The target is an acyl-ACP thioesterase from Cyclobacteriaceae, possibly a single domain of it. The site spans strands carrying histidine, glutamate and tryptophan, along with nearby loops, a helix and the N-terminus.

Target sequence: MPINQPFQYSKEFEVLSFQVDPKGNLRWASLGDLLQEVAWKHADSRDFGQALFDKGLVWVLSRFHIEVKKMPRWGDKIRVETAGRGVSKLFALREFSVSDASGNQLAWAMSAWLLLDINSKRPQRPAAVLPSELFDPIADENIVPARVEIPLIQDHHTRIKVLPSDLDMNNHVNNVSYIRWIEDVALSNEFSMSSLRINYLAEALCGEAIDIAATKVGNQTFISGMHEGKGIFAAAIE

Starting nanobody: QVQLQESGGGLVQAGGSLRLSCAASGNINSLFRMGWYRQAPGKEREFVAAIYLSGSTKYADSVKGRFTISRDNAKNTVYLQMNSLKPEDTAVYYCASTSKKYWGQGTQVTVSS

Here is the predicted structure of the unmutated complex.
């Protein structure tokens, strides 16, 4: 019998003026910031953050799938809930729910994380290096965010330069900087965006040029980021 | 609370078609991922198809090209159109939401050879 799997951690926010677009809607990158912050707060409260770093391990976001029914607006109070959803092969899964003050769900997300050895940069199997009670039960592979397959031929080419403002506190391109680049492509080309799937393929360095291409296929728009022929990210929006 | 109820199961000849329906008692717009699972006698429940609020879909390899999942948010209903049915599709089919972990009671599909 399936059982109800409640969320394990929550935090309330007010949507602030610097988090919204010109129309007053929460930006996709700002949503990503809130989801990641709640994930970090939950991980820290369970000693999954600093204690793992001390053991030479770090979590890295690999795939993110976000669905938005209605973006909250400037001044709205929202609740972000999160929970770990087990492990499938190398991926540790984390689910999110965003709701308004009345309890209506506004957005949902599923994330897939890799546990990396800090020195070798190689993914570790969470079940092999962490206590088994932390990753029970094993997740069904069907809930893992899908790999994004970029069409062979792409349109709508542009180029951006990675700027210092794109970096996080670890001197890596912030995961939400990719989301901001994707949202800018969507806005510039009038592509609709109620769903985002992104695969983070490789890190980009400050000063590097990223070639971004987009192609609409049916109801989906596929967006890739490349640096000198190497895939940096692959995304699909609808 | 959302309750899910499947219908549309039955006996069908190999090569035939069936359309399953999953009616929800609440607002399905709050259920960001809806899916179909199936369980054959003596086997574990397996994933069949999922649909997200956006309309994006995911299918098990065994049903790709034959089955189509869809949702009608206005009617609070999820559908599974099953074409080119094979005897190995015989199972109890369950409608489910993975975001809130709601499950239906199941509907039997039997495909005769």
């Amino acid at each position: 019998m399936p059982i109800n799997q409640p969320f394990q951690y929550s935090k309330e926010f007010e949507v602030l003026s610097f988090q919204v677009d010109p129309k007053g809607n929460l930006r996709w990158a700002s949503l990503g910031d809130l989801l990641q912050e709640v994930a970090w707060k939950h991980a820290d409260s369970r000693d999954f953050g600093q204690a793992l770093f001390d053991k030479g391990l770090v979590w890295v976001l690999s795939r993110f799938h976000i669905e938005v029914k209605k973006m909250p607006r400037w001044g709205d109070k929202i609740r972000v809930e999160t929970a770990g959803r087990g492990v499938s092969k190398l991926f540790a899964l984390r689910e999110f729910s965003v709701s308004d003050a009345s309890g209506n769900q506004l957005a949902w997300a599923m994330s897939a994380w890799l546990l990396l050895d800090i020195n070798s940069k190689r993914p570790q199997r969470p079940a092999a290096v962490l206590p088994s009670e932390l990753f029970d039960p094993i997740a069904d592979e069907n809930i893992v965010p899908a790999r994004v397959e970029i069409p062979l031929i792409q349109d709508h080419h542009t180029r951006i330069k990675v700027l210092p403002s794109d970096l996080d506190m670890n001197n890596h391109v912030n995961n939400v900087s990719y989301i901001r680049w994707i949202e800018d492509v969507a806005l510039s080309n009038e592509f609709s965006m109620s769903s985002l799937r992104i695969n983070y393929l490789a890190e980009a360095l400050c000063g590097e040029a990223i070639d971004i291409a987009a192609t609409k296929v049916g109801n989906q728009t596929f967006i890739s980021g490349m640096h000198e022929g190497k895939g940096i990210f692959a995304a699909a929006i609808e | 609370q959302v309750q899910l109820q499947e219908s549309g199961g039955g006996l069908v000849q190999a090569g035939g078609s069936l359309r399953l329906s999953c009616a929800a008692s609440g607002n399905i717009n709050s259920l960001f991922r809806m899916g179909w699972y199936r369980q054959a006698p003596g086997k574990e429940r397996e994933f069949v198809a999922a649909i997200y609020l956006s309309g994006s879909t995911k299918y098990a390899d065994s049903v790709k090209g034959r089955f189509t999942i869809s949702r009608d948010n206005a009617k609070n209903t999820v559908y599974l159109q099953m074409n080119s049915l094979k005897p190995e599709d015989t199972a109890v089919y369950y409608c489910a939401s993975t975001s809130k972990k709601y499950w239906g009671q199941g509907t039997q599909v039997t495909v005769s050879s």

Numbering is sequential along each chain, not an antibody scheme, and mutated positions always belong to the nanobody. All structures and effects here come from computation, not experiment. Each step is compared with the working design, the best so far, which changes only when a step improves on it.

## Step 1: CDR2

Mutating Y to A at position 52, S to E at 54, S to E at 56 and K to H at 58 is predicted to be severely damaging. No reliable pose emerges. The serines were hydrogen-bonded to target E67 and E238, so glutamates may be repelled, while alanine cannot match Y52's packing on target H65, E67 and W108.

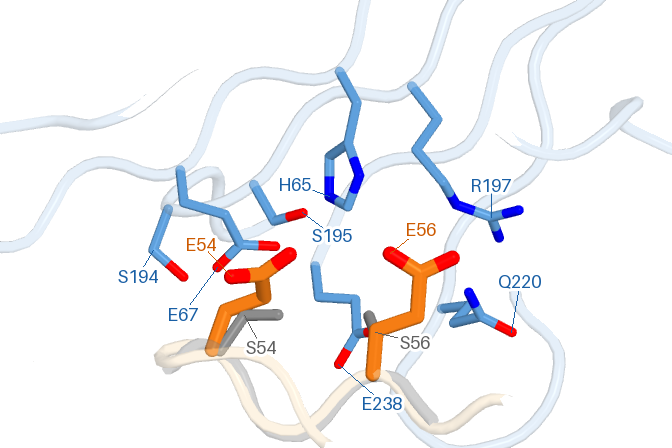
S to E at 54 and 56, overlaid on the earlier pose near target E67 and E238, with old side chains gray, new ones orange and target residues blue. In every panel, a dashed line is a polar contact in that particular model; the text goes by what most predictions agree on, which may be fewer bonds.

## Step 2: CDR1 and CDR2

Together, F to V at position 32, Y to F at 52, G to D at 55 and S to R at 56 are predicted to destabilize the complex greatly. Binder F32 lay against target E67, K69 and Q105 through W108, a broad patch that valine probably underfills. Without a dependable pose, the cause stays open.

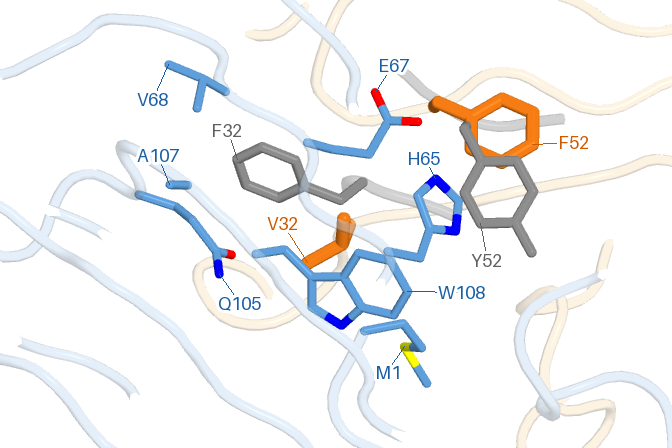
F to V at 32 and Y to F at 52, near target H65, E67 and W108.

## Step 3: Positions 54 and 98

S to Y at position 54 with T to M at 98 is predicted to be very harmful. The binder's placement becomes uncertain. T98 only grazed target E95, but S54 bonded to target E67 through both backbone and side chain, where a ring may not fit.

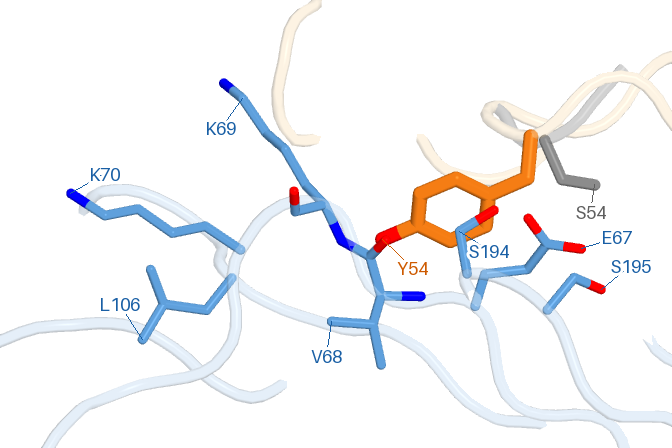
S to Y at 54, overlaid on the earlier pose near target E67 and S194.

## Step 4: Positions 32 and 55

For F to Y at position 32 and G to P at 55, the predicted damage is large. Again no pose is trustworthy. A hydroxyl might disturb F32's packing, or proline might distort CDR2 near target E238.

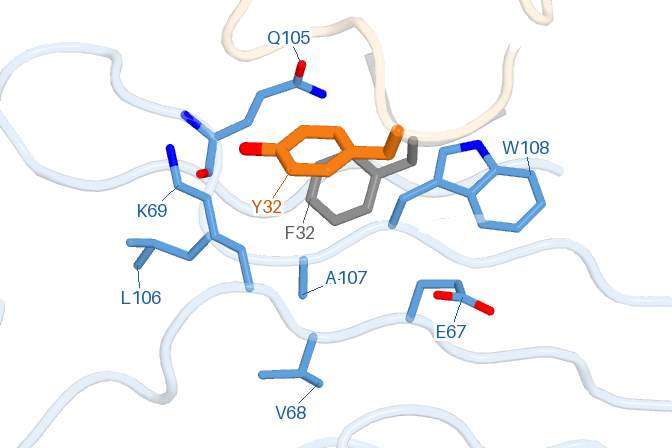
F to Y at 32, overlaid on the earlier pose near target L106, A107 and W108.

## Step 5: CDR2 and CDR3

Changing Y to T at position 52, L to V at 53, G to N at 55 and S to I at 99 is predicted to be highly damaging. The model cannot settle on an arrangement. Shorter side chains plausibly weaken the packing of position 52 on target W108 and of 53 on target K69.

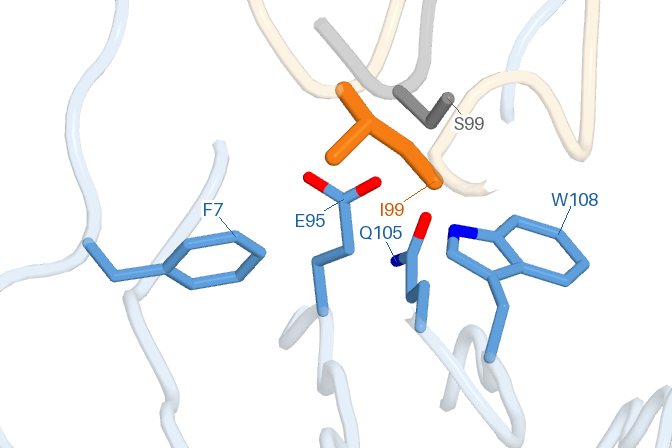
S to I at 99, near target E95 and W108.

## Step 6: Positions 33 and 100

R to I at position 33 plus K to N at 100 is predicted to be harmful. Isoleucine cannot reproduce R33's hydrogen bonds to target N142, while K100 hardly reached target N4. With no credible pose, neither mutation can be singled out.

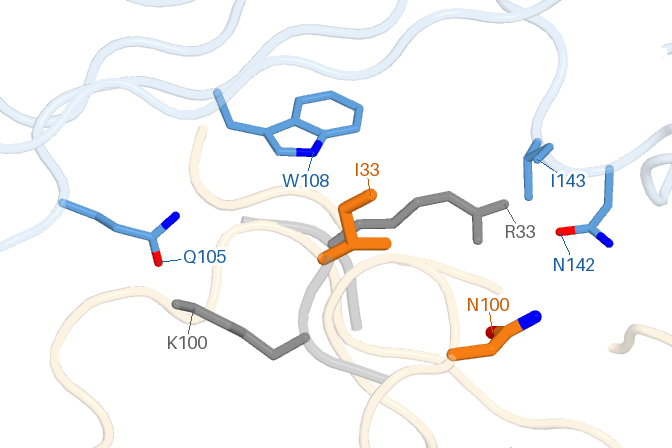
R to I at 33 and K to N at 100, overlaid on the earlier pose near target W108 and N142.

## Step 7: Positions 100 and 101

K to P at position 100 and K to E at 101 are predicted to stabilize the complex greatly. Both lysines only skimmed the target's N-terminus. P100 remains peripheral, but E101 rests against target P2, I3 and N4 and hydrogen-bonds to the I3 backbone. This new anchor may explain the gain, though proline could also stiffen the loop. Both mutations enter the working design.

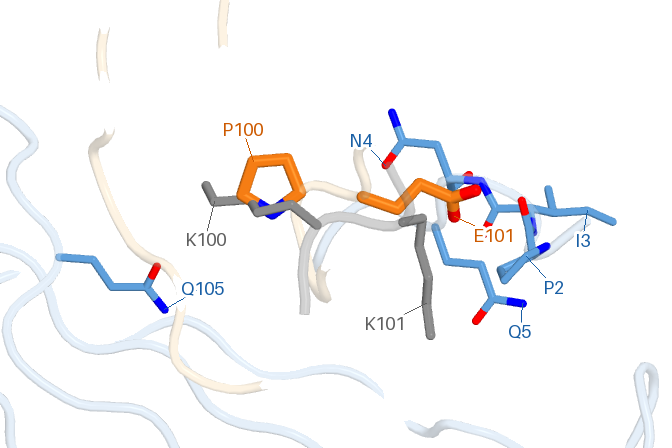
K to P at 100 and K to E at 101, near target P2, I3 and N4.

## Step 8: CDR2 and CDR3

The combination of L to W at position 53, S to V at 56, T to L at 98 and E to R at 101 is predicted to be advantageous. W53 keeps the contact with target K69, while V56 and L98 turn marginal positions into packing on target R197 and I143. R101 trades the glutamate's contacts for a backbone hydrogen bond to target N4 and a salt bridge with target D140. Binder S54 gains target S194, and binder S30 loses target Q105. All four mutations carry forward and share the credit.

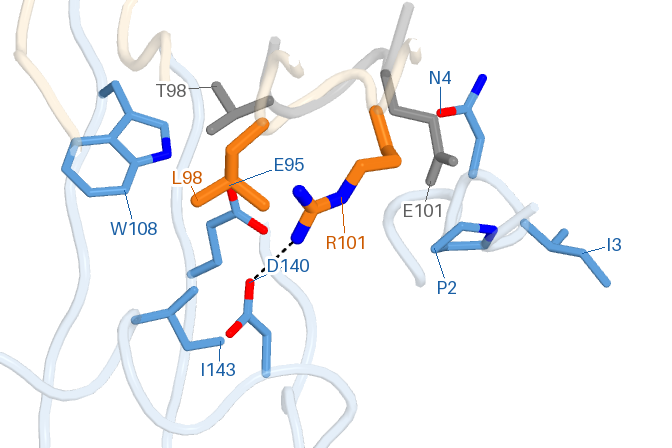
E to R at 101 and T to L at 98, near target N4, D140 and I143.

## Step 9: Positions 32 and 56

F to Y at position 32 with V to I at 56 is predicted to be very damaging. Y32 gains a hydrogen bond to the target's A107 backbone but leaves L106, and I56 only brushes target R197. The contacts of binder S54 with target S194 and binder R101 with target N4 also go. Slightly larger side chains may shift the whole fit, outweighing an added bond.

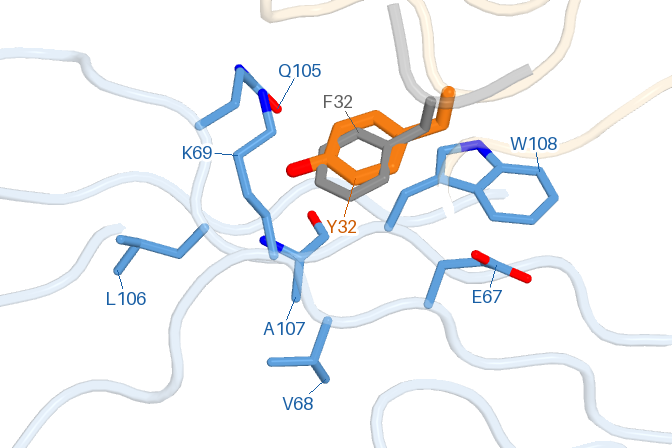
F to Y at 32, near target L106 and A107.

## Step 10: All three CDRs

Mutating F to I at position 32, Y to W at 52, P to S at 100 and Y to I at 102 is predicted to be tolerated. I32 keeps the old partners except target L106, and W52 keeps them all, suggesting that bulky replacements can serve. Positions 100 and 102 lose only faint contact with target N4. Elsewhere, gains and losses appear to cancel, and the working design stays.

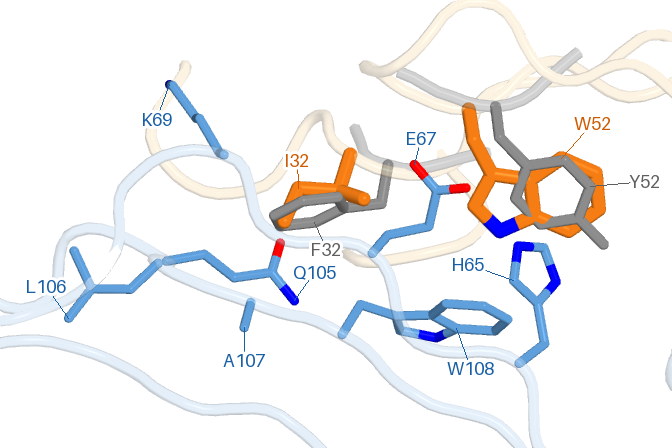
F to I at 32 and Y to W at 52, near target H65, E67 and W108.

## Step 11: All three CDRs

Strong destabilization is predicted for N to S at position 29, R to G at 33, V to S at 56 and S to T at 99. New hydrogen bonds join S29, S56 and T99 to target K69, R197 and W108, respectively. However, G33 loses target N142 with nothing in return, and valine's packing is gone. These losses probably outweigh the added bonds.

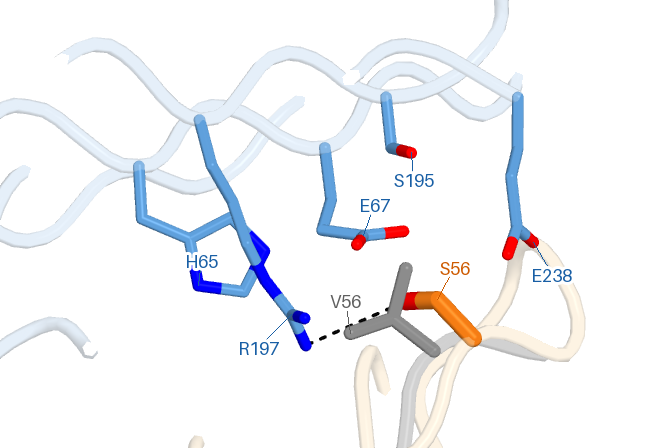
V to S at 56, near target R197 and E238.

## Step 12: Positions 52 and 58

Y to L at position 52 and K to D at 58 are predicted to be severely harmful. No convincing pose remains. Leucine lacks a ring to lay against target H65 and W108, and aspartate cannot replace lysine's hydrogen bonds to the target backbone at N142 and V144.

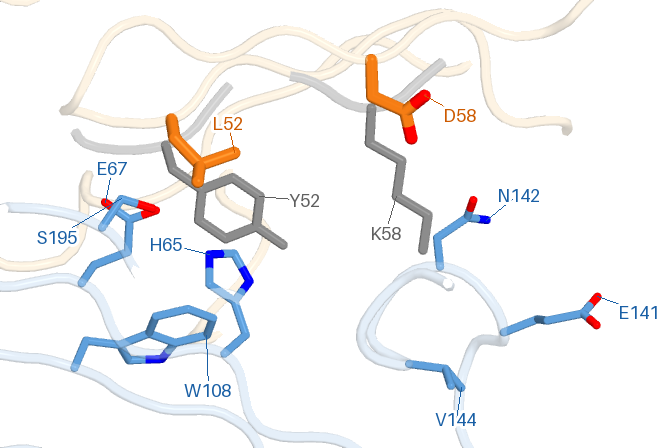
Y to L at 52 and K to D at 58, near target W108, N142 and V144.

## Step 13: Positions 52 and 101

With Y to N at position 52 and R to I at 101, the complex is predicted to be greatly destabilized. The pose is unresolved, but the pair removes both an aromatic contact and the charge that paired with target D140.

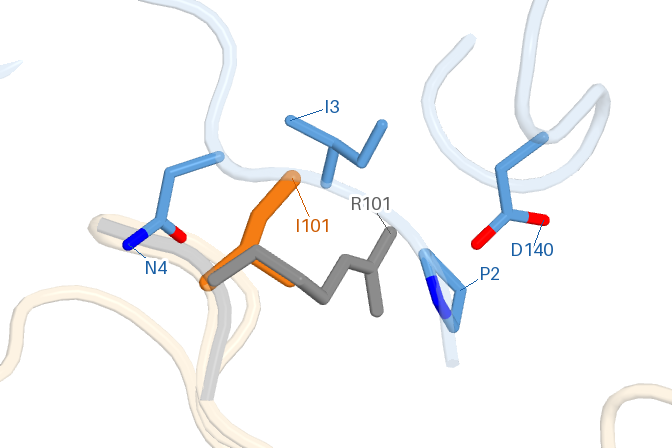
R to I at 101, overlaid on the earlier pose near target N4 and D140.

## Step 14: Positions 29 and 33

N to S at position 29 with R to I at 33 is predicted to be helpful. Position 29 goes from glancing contacts to a backbone hydrogen bond with target K69. I33 exchanges the bonds to target N142 for packing on target W108 and I143. The same isoleucine fared worse in step 6, so its companion mutation or the surrounding design seems to matter. Both mutations are kept.

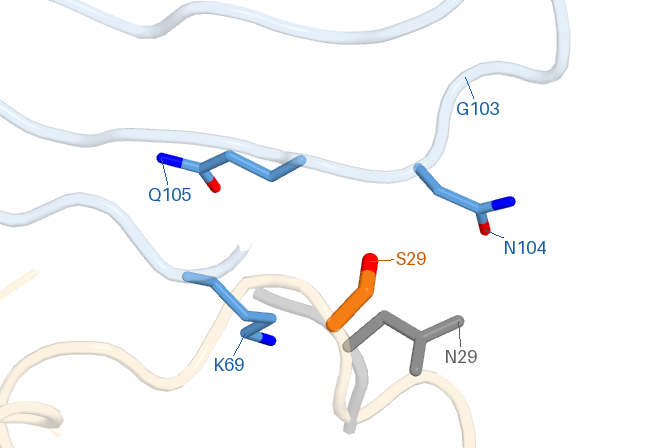
N to S at 29, near target K69 and Q105.

## Step 15: Positions 29 and 52

S to F at position 29 and Y to R at 52 are predicted to do major harm. The binder has no reliable pose. Phenylalanine may crowd the backbone bond to target K69, and arginine may substitute poorly for a ring against target W108.

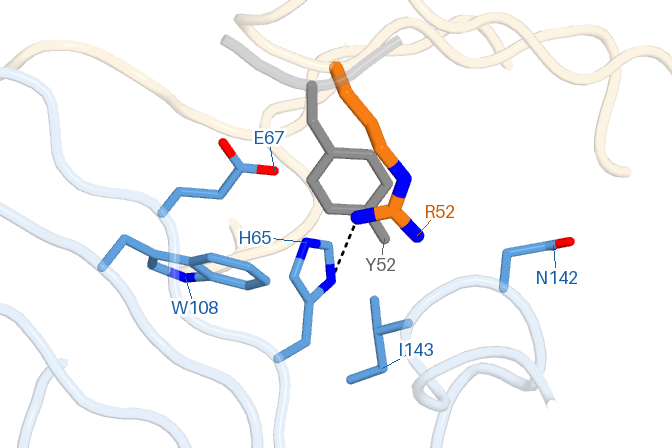
Y to R at 52, near target H65, E67 and W108.

## The overall design

The best design comes from step 14 and is predicted to be far more stable in complex than the start, with a confidently modelled interface.

Final nanobody: QVQLQESGGGLVQAGGSLRLSCAASGNISSLFIMGWYRQAPGKEREFVAAIYWSGVTKYADSVKGRFTISRDNAKNTVYLQMNSLKPEDTAVYYCASLSPRYWGQGTQVTVSS

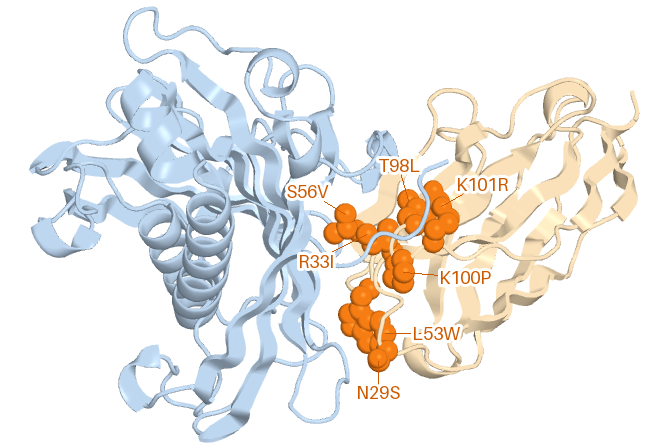
The final complex, with the target pale blue, the binder pale orange and side chains differing from the start as orange spheres.

The predictions favor a hydrophobic center around target W108, formed by binder F32, I33 and a large aromatic at 52, with binder L98 on target I143. Binder W53 and V56 cover target K69 and R197. Polar anchors surround this center: binder S29's backbone to target K69, S54 to target E67, K58 and framework Y37 to target N142, S99 to target E95, and R101 to target N4 and D140.

They disfavor tyrosine at 32, nonaromatic residues at 52, larger or acidic residues at 54, and trading packing for hydrogen bonds. Because mutations always came in groups, each of these preferences is an inference.